The target is acyl-CoA thioester hydrolase from Shewanella.

Target sequence: MADFTERYPDACSIKVTWGDMDALQHVNNVAYFRYFEDARIEFFNREFPLTEMYRQGLGPVISENHASYRRPVVYPDTLLVGISCSEIGDDRFTLHYEVFSTQQQCVTTTGSSVAVMFDFKQGKKTPLPTDLRAILQRL

Starting binder sequence: SGEEEELERQKARVLGLVAAFTEEKLSARDALRKLYEQARNSPLLARKFPDQVANADASVAEKNEKVLITRLRDFAYQVTEHLEDVIEEIRQ

In silico complex, binder last:
Amino acid sequence: MADFTERYPDACSIKVTWGDMDALQHVNNVAYFRYFEDARIEFFNREFPLTEMYRQGLGPVISENHASYRRPVVYPDTLLVGISCSEIGDDRFTLHYEVFSTQQQCVTTTGSSVAVMFDFKQGKKTPLPTDLRAILQRL
Amino acid sequence: SGEEEELERQKARVLGLVAAFTEEKLSARDALRKLYEQARNSPLLARKFPDQVANADASVAEKNEKVLITRLRDFAYQVTEHLEDVIEEIRQ
């Protein structure tokens, strides 16, 4: 736990709910994508609020999601989701997730999301704003 | 072609839902609901996005408006890109 929190001091804390369980009594694979979603929304709210961009019909959108499930997670648990960023291109970037189970004391799940900067008024991709690129490069 | 024109019309409808939300003519929830209905009623989109269509009611029921907005924009982008991919295949 100390090593994970040193790598991800701002990790998103998520409490597993009974409703997240599937018929096999493990967290449903689809639920992890909701955990990733929560983590990246928390990240943007803290580091780069997207409200004004969204008002202008601009902003990052998720084109791809991936998850790799090493160990199942079981209710009750509290998960820490760490975010990092790589592959910062002209109009896109990749977010990477690590899911640490406090019950199991290990990373149980990893994942990624490809984000693309999109302009809904023009219906096309646009370059990352300079401020956003700078924030992503520090992550 | 008539097929290409229909796909362009579908793409314009998706972008129009996001515009209606941006112009405050639709809530994020209503725009997202209409987007899921469009996907469900299109065989092309329903085959490409079966999980999104199957989970539409749960997705729309989300209480956090920021999450609803994110889902609307993400799915609208994904639908738009798939329609564009198919249009480009027809043109080739």
């Amino acid at each position: 736990m100390a090593d994970f929190t040193e790598r991800y001091p701002d990790a998103c804390s998520i409490k597993v709910t009974w409703g997240d369980m599937d018929a096999l009594q493990h967290v449903n694979n689809v639920a992890y994508f909701r955990y990733f979603e929560d983590a990246r929304i928390e990240f943007f709210n803290r580091e780069f609020p997207l409200t004004e961009m969204y008002r202008q019909g601009l902003g990052p959108v998720i084109s791809e999601n991936h998850a790799s499930y090493r160990r199942p997670v079981v209710y009750p648990d509290t998960l820490l989701v760490g975010i990092s960023c790589s592959e910062i291109g002209d109009d896109r970037f990749t977010l990477h997730y690590e899911v640490f189970s406090t019950q199991q004391q290990c990373v149980t799940t990893t994942g990624s999301s490809v984000a693309v900067m999109f302009d809904f008024k023009q219906g096309k991709k646009t370059p990352l704003p300079t401020d956003l690129r700078a924030i992503l490069q520090r992550l | 072609s008539g097929e290409e024109e229909e796909l362009e019309r579908q793409k314009a409808r998706v972008l129009g839902l996001v515009a209606a939300f941006t112009e405050e003519k639709l809530s994020a929830r209503d725009a997202l609901r209409k987007l899921y209905e469009q996907a469900r009623n299109s065989p092309l989109l329903a085959r490409k996005f079966p999980d999104q269509v199957a989970n539409a009611d749960a997705s729309v029921a989300e209480k956090n408006e920021k999450v609803l907005i994110t889902r609307l924009r993400d799915f609208a982008y994904q639908v738009t890109e798939h329609l564009e991919d198919v249009i480009e295949e027809i043109r080739q």

All structures and binding outcomes described here are predicted by computation, and none has been measured.

The first mutant, with the starting binder as its parent, carries p.Val18Gln. Val18, in binder helix 1, packs against Phe120 in a target loop. In comparison to the parent, the mutant shows a large predicted loss of affinity. No reliable binding pose emerges, possibly because a longer, polar side chain suits the phenyl ring poorly.

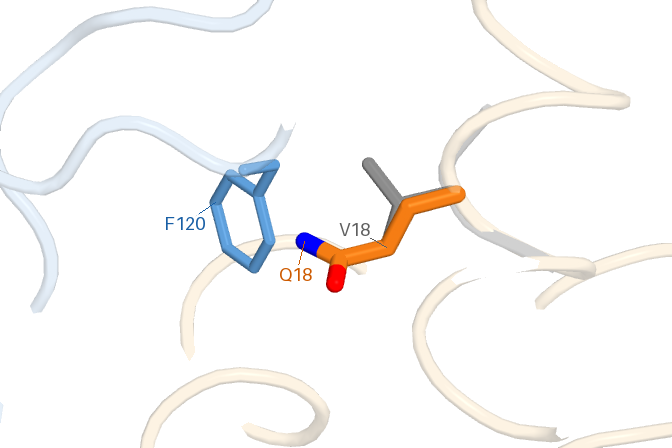
The p.Val18Gln mutant is laid onto the parent's pose beside target Phe120, with the old side chain in gray, the new one in orange and target residues in blue. The close-ups each come from a single predicted structure, whose polar contacts are dashed; only those that persist from model to model count as bonds in the text.

The mutation p.Tyr77Ser alters a helix 5 residue that lies against target Val61, Ser63, Val116, Phe118 and Lys125, all in strands. Next to the parent, this mutant is predicted to bind worse. Serine touches target Val61, Phe118 and Phe120 but misses the rest of the patch, and binder Asp74 loses its salt bridge to target Arg40. Serine is probably too small to cover this largely hydrophobic surface.

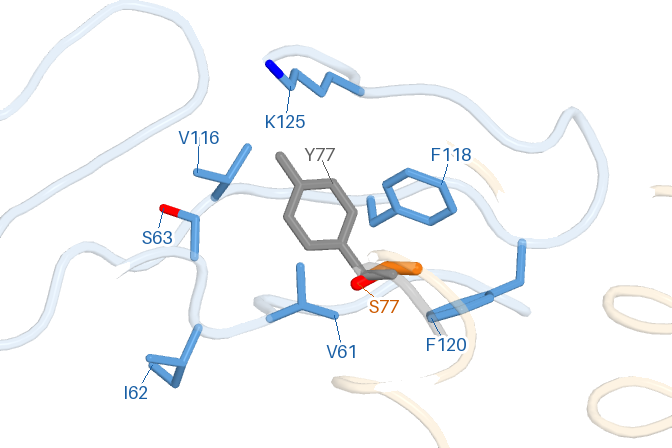
The p.Tyr77Ser site is shown with target Val61, Ser63, Val116 and Phe118.

Another mutant combines p.Lys66Arg, p.Arg71Asp and p.Tyr77Met in helix 5. In the parent, Lys66 grazes target Asn45, Arg71 forms a salt bridge with target Glu37, and Tyr77 covers the strand patch. Predicted binding strength is lower than for the parent. The pose shifts: Arg66 pairs with target Asp38, Asp71 has no stable partner, and Met77 retains only target Val61 and Phe118. Placing an acid near Glu37 and removing the ring could both contribute, but their effects cannot be separated.

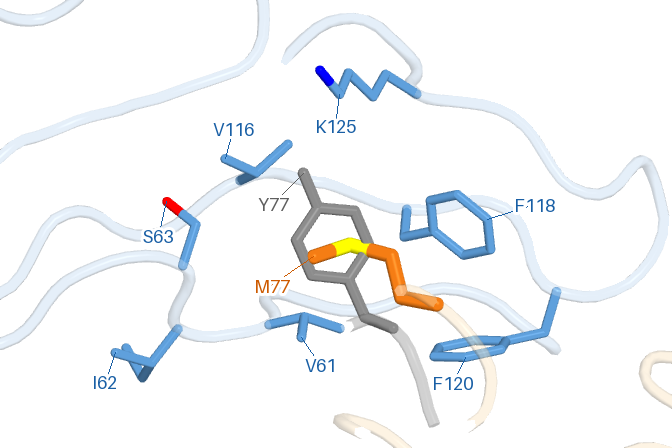
The p.Tyr77Met site is shown with target Val61, Val116 and Phe118.

In p.Tyr77Leu, an aliphatic side chain replaces the binder's ring on target Val61, Val116 and Phe118. With this mutation, the prediction is much looser binding. The complex cannot be modelled with confidence, which suggests that hydrophobicity alone is insufficient and that the patch needs a broad, flat partner.

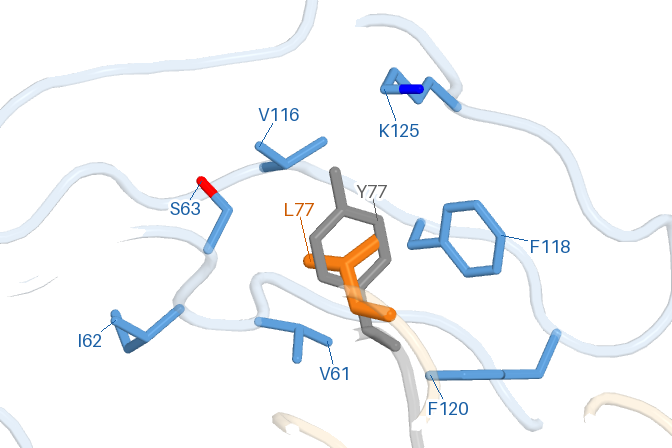
The p.Tyr77Leu site is shown with target Val61, Val116 and Phe118.

The mutation p.Arg71Tyr removes the binder charge that pairs with Glu37 in a target helix. It is predicted to be about neutral for binding and is not kept. Tyr71 packs against Glu37, binder Thr70 hydrogen-bonds to the same glutamate, and binder Val67 reaches target Arg34. These and other new contacts may offset the lost salt bridges, which include that between binder Asp74 and target Arg40.

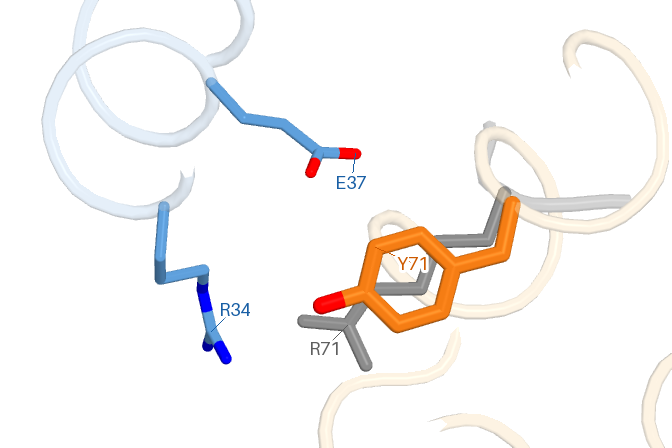
The p.Arg71Tyr site is shown with target Arg34 and Glu37.

The next mutant joins p.Thr70Ile to p.Arg71Tyr and p.Tyr77Leu. Thr70, also in helix 5, lightly touches target Ile41 and Tyr54, while Arg71 pairs with target Glu37 and Tyr77 rests on the strands. Compared with the parent, the mutant shows a large drop in computed affinity, and its pose is uncertain. Because p.Tyr77Leu does this by itself, it is the likely cause, and the effect of Ile70 remains unknown.

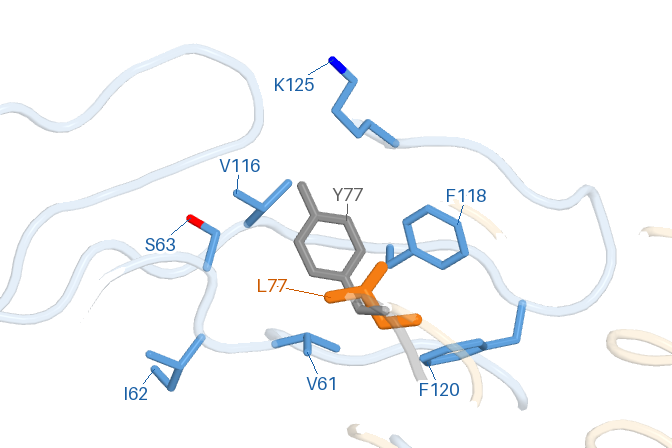
The p.Tyr77Leu site of the triple mutant is shown with target Val61, Val116 and Phe118.

The mutation p.Glu81Val replaces a helix 5 glutamate that forms a salt bridge with target Lys125. The mutant is predicted to bind about as well as the parent, which is retained. Val81 makes no lasting contact with the target, so the ion pair seems to contribute little, as is common for charges that water can solvate.

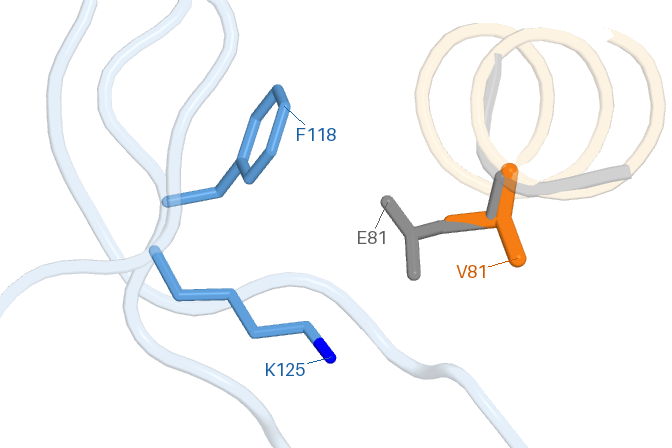
The p.Glu81Val site is shown with target Phe118 and Lys125.

In p.Val18Trp, a large aromatic residue takes the place of the binder valine on target Phe120. Computed binding strength is far below that of the parent. No dependable pose is found, and the indole may be too bulky for the space beside the loop.

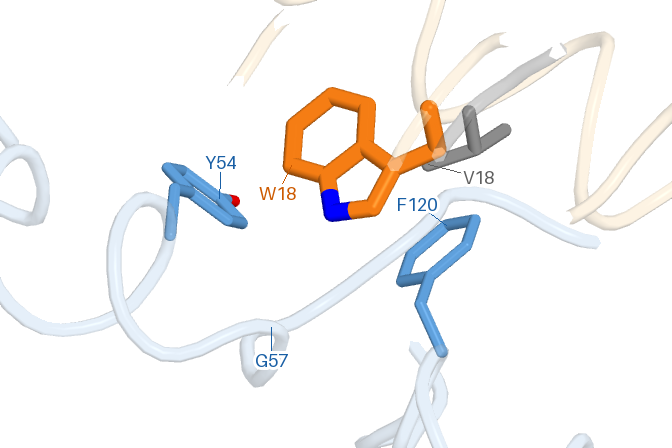
The p.Val18Trp site is shown with target Tyr54, Gly57 and Phe120.

The mutation p.Val18Ala shortens the same binder side chain facing target Phe120. Introducing it gives looser predicted binding. Ala18 still touches the ring and no other contact changes are evident, so the cost probably comes from burying less nonpolar surface.

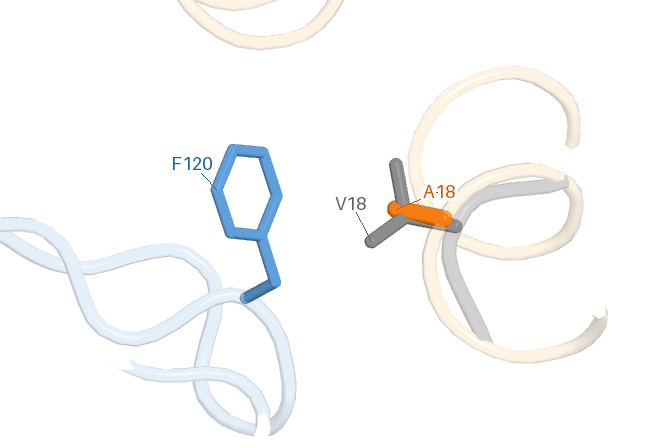
The p.Val18Ala site is shown with target Phe120.

The mutation p.Tyr77Phe removes only the hydroxyl from the binder residue covering the target's strand patch. It is essentially neutral for predicted binding, and the parent keeps its tyrosine. Phe77 preserves the contacts with target Val61, Ser63, Val116, Phe118 and Lys125, indicating that the ring matters and the hydroxyl is dispensable.

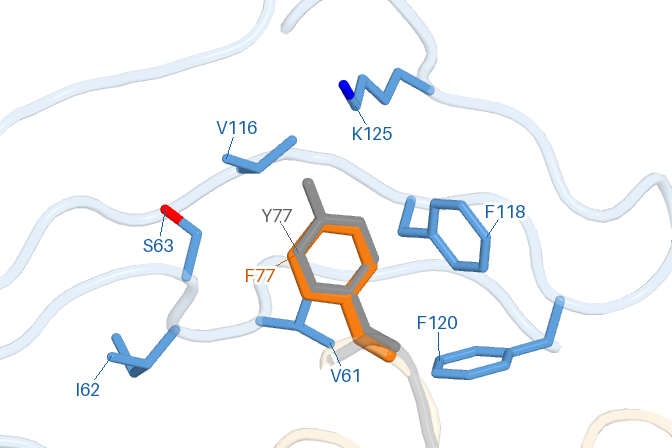
The p.Tyr77Phe site is shown with target Val61, Ser63, Val116, Phe118 and Lys125.

The mutation p.Ile69Leu moves the branch point of a helix 5 side chain that packs against Tyr54 in a target helix. Relative to the parent, the mutant shows a predicted loss of affinity. Leu69 no longer holds Tyr54. Binder Arg73, Asp74 and Ala76 also lose their respective contacts with the target's Leu58 backbone, Arg40 and Phe120. The shape of isoleucine may therefore help to seat the whole helix.

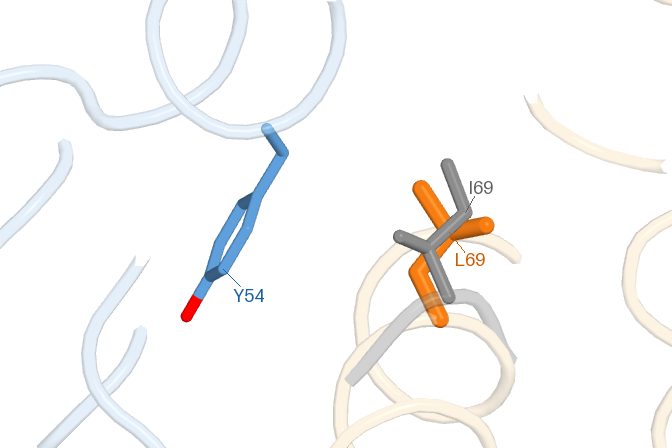
The p.Ile69Leu site is shown with target Tyr54.

In p.Val18Thr, a hydroxyl replaces one methyl group of the binder valine on target Phe120. This mutant is predicted to bind far worse than the parent. Thr18 still meets the ring, but binder Ile69, Arg73 and Asp74 lose their links to target Tyr54, Leu58 and Arg40. Since threonine and valine are similar in size, polarity is the likely problem, consistent with the glutamine mutant.

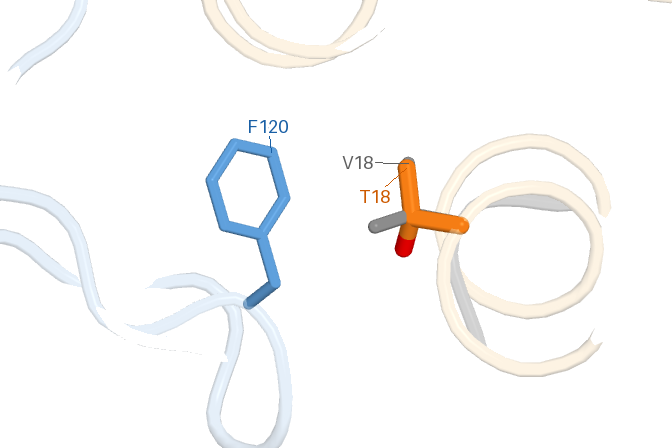
The p.Val18Thr site is shown with target Phe120.

The mutation p.Thr22Met lengthens a helix 1 residue that only brushes target Tyr54, Arg55 and Gly57. Predicted binding strength is higher than for the parent, and this mutant becomes the new parent. Met22 packs on Gly57 and binder Arg73 gains contact with target Val61, although binder Leu15 leaves target Gly123. A flexible, nonpolar side chain plausibly fills the room that glycine leaves at this loop.

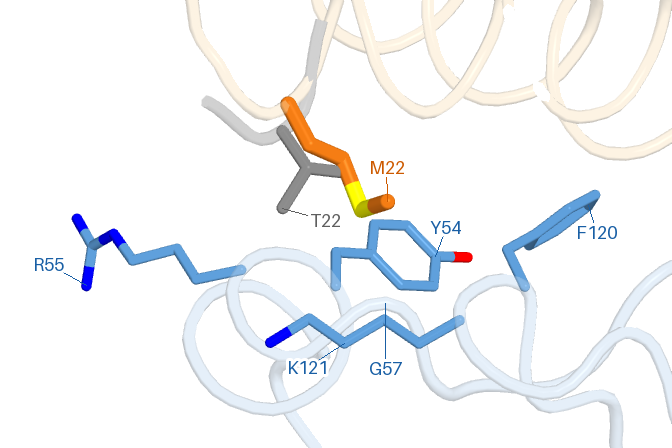
The p.Thr22Met site is shown with target Tyr54, Arg55 and Gly57.

On this background, p.Tyr77Thr puts a small, branched, polar residue in place of the binder's ring on the target strands. The expected result is much looser binding, with no well-defined pose. This again points to a need for an aromatic ring, although the contacts do not explain why serine is less damaging than threonine or leucine.

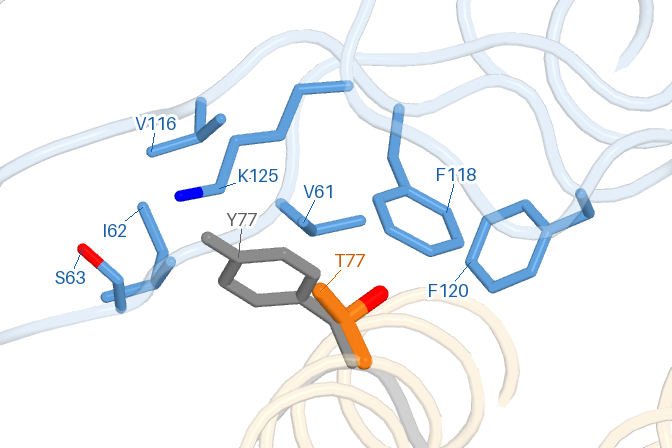
The p.Tyr77Thr site is shown with target Val61, Val116 and Phe118.

A further mutant carries p.Val18Trp, p.Val67Ile and p.Glu81Lys. In the parent, Val18 touches target Phe120, Val67 in helix 5 packs against target Ile41, and Glu81 pairs with target Lys125. The combination is strongly unfavorable for predicted binding and yields no trustworthy pose. Trp18 alone has the same effect in the starting binder and could account for the result, so neither Ile67 nor Lys81 can be judged.

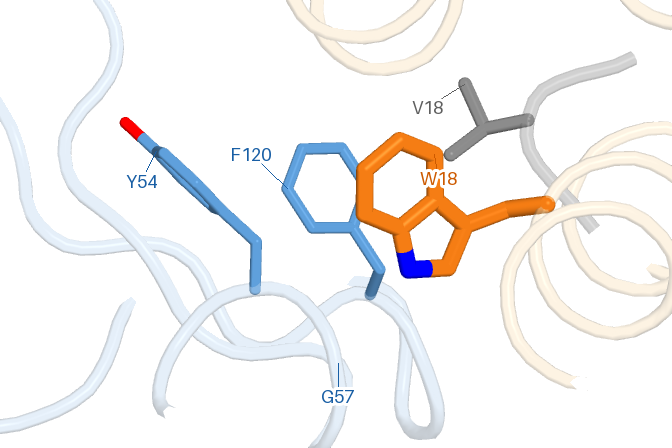
The p.Val18Trp site of the triple mutant is shown with target Tyr54, Gly57 and Phe120.

The mutation p.Arg73Met changes a helix 5 residue that packs against target Tyr54, Val61 and Phe120 and hydrogen-bonds to the backbone of target Leu58 and Gly59. In comparison to the parent, the mutant shows a predicted gain in affinity, and it becomes the parent, carrying both Met22 and Met73. Met73 gives up the hydrogen bonds and Val61 but stays against Tyr54 and Phe120. Target Arg55 now packs with binder Phe21 and forms a salt bridge with binder Glu65. Methionine probably suits these aromatic neighbors because it offers a long, nonpolar chain with no charge to bury.

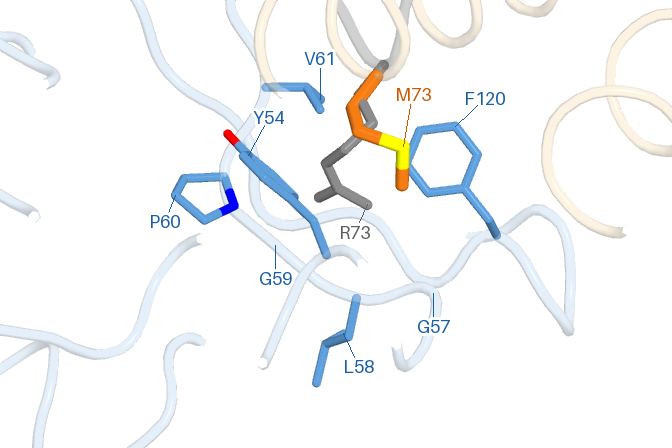
The p.Arg73Met site is shown with target Tyr54, Leu58, Gly59, Val61 and Phe120.

The next mutant combines the reversion p.Met22Thr with p.Lys66Glu and p.Thr80Val. In the parent, Met22 packs on target Gly57 and Lys121, Lys66 touches target Asn45, and Thr80 in helix 5 has no stable partner. Next to the parent, this mutant is predicted to bind better, and all three mutations are kept. Thr22 rests on target Arg55, Glu66 packs against target Ile41 and hydrogen-bonds to Asn45, and Val80 just reaches target Phe118. Binder Glu81 trades its salt bridge for a hydrogen bond to target Ser63. Binder Met73 now covers target Gly57, which may make Met22 unnecessary, but the gain cannot be assigned to any single mutation.

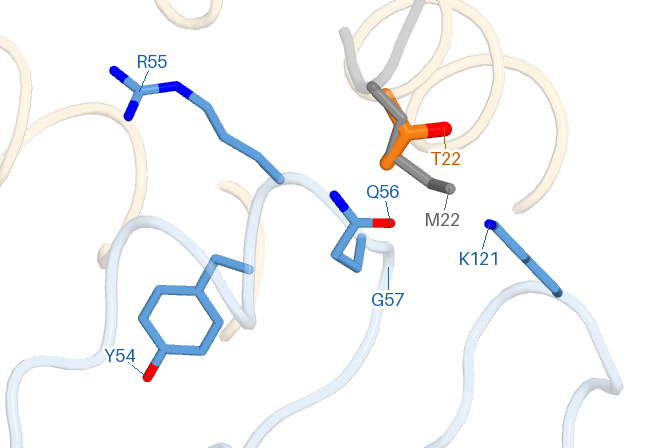
The p.Met22Thr site of the triple mutant is shown with target Arg55, Gly57 and Lys121.

This last mutant is the best design overall, with a confidently modelled interface and far stronger predicted binding than the starting binder. Its net changes are p.Lys66Glu, p.Arg73Met and p.Thr80Val.

Final binder sequence: SGEEEELERQKARVLGLVAAFTEEKLSARDALRKLYEQARNSPLLARKFPDQVANADASVAEKNEEVLITRLMDFAYQVVEHLEDVIEEIRQ

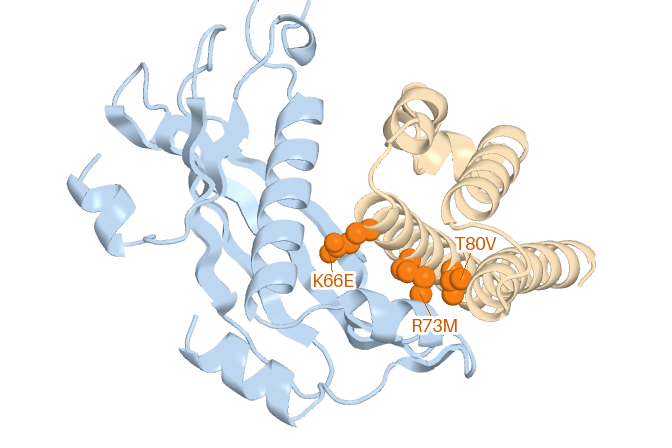
The whole final complex is shown with the target in pale blue, the binder in pale orange and the side chains that differ from the start as orange spheres.

For this target, the predictions favor a binder that presents closely fitting nonpolar side chains from helices 5 and 1. Binder position 77 calls for an aromatic ring, tyrosine or phenylalanine, over target Val61, Val116 and Phe118. Position 18 favors valine against target Phe120, position 69 favors isoleucine against target Tyr54, and position 73 favors methionine over arginine beside both rings. Methionine at position 22 helps alongside Arg73, but the best design does without it.

Polar contacts complete the modelled interface. Binder Asp74 pairs with target Arg40 and, like binder Gln78, hydrogen-bonds to the backbone of target Ile62, although neither residue is tested by mutation. Binder Glu65 meets target Arg55 and binder Glu66 meets target Asn45, while the charges at binder positions 71 and 81 appear individually replaceable. The predictions argue against nonaromatic residues at binder position 77, leucine at position 69, and anything polar, bulky or smaller than valine at position 18.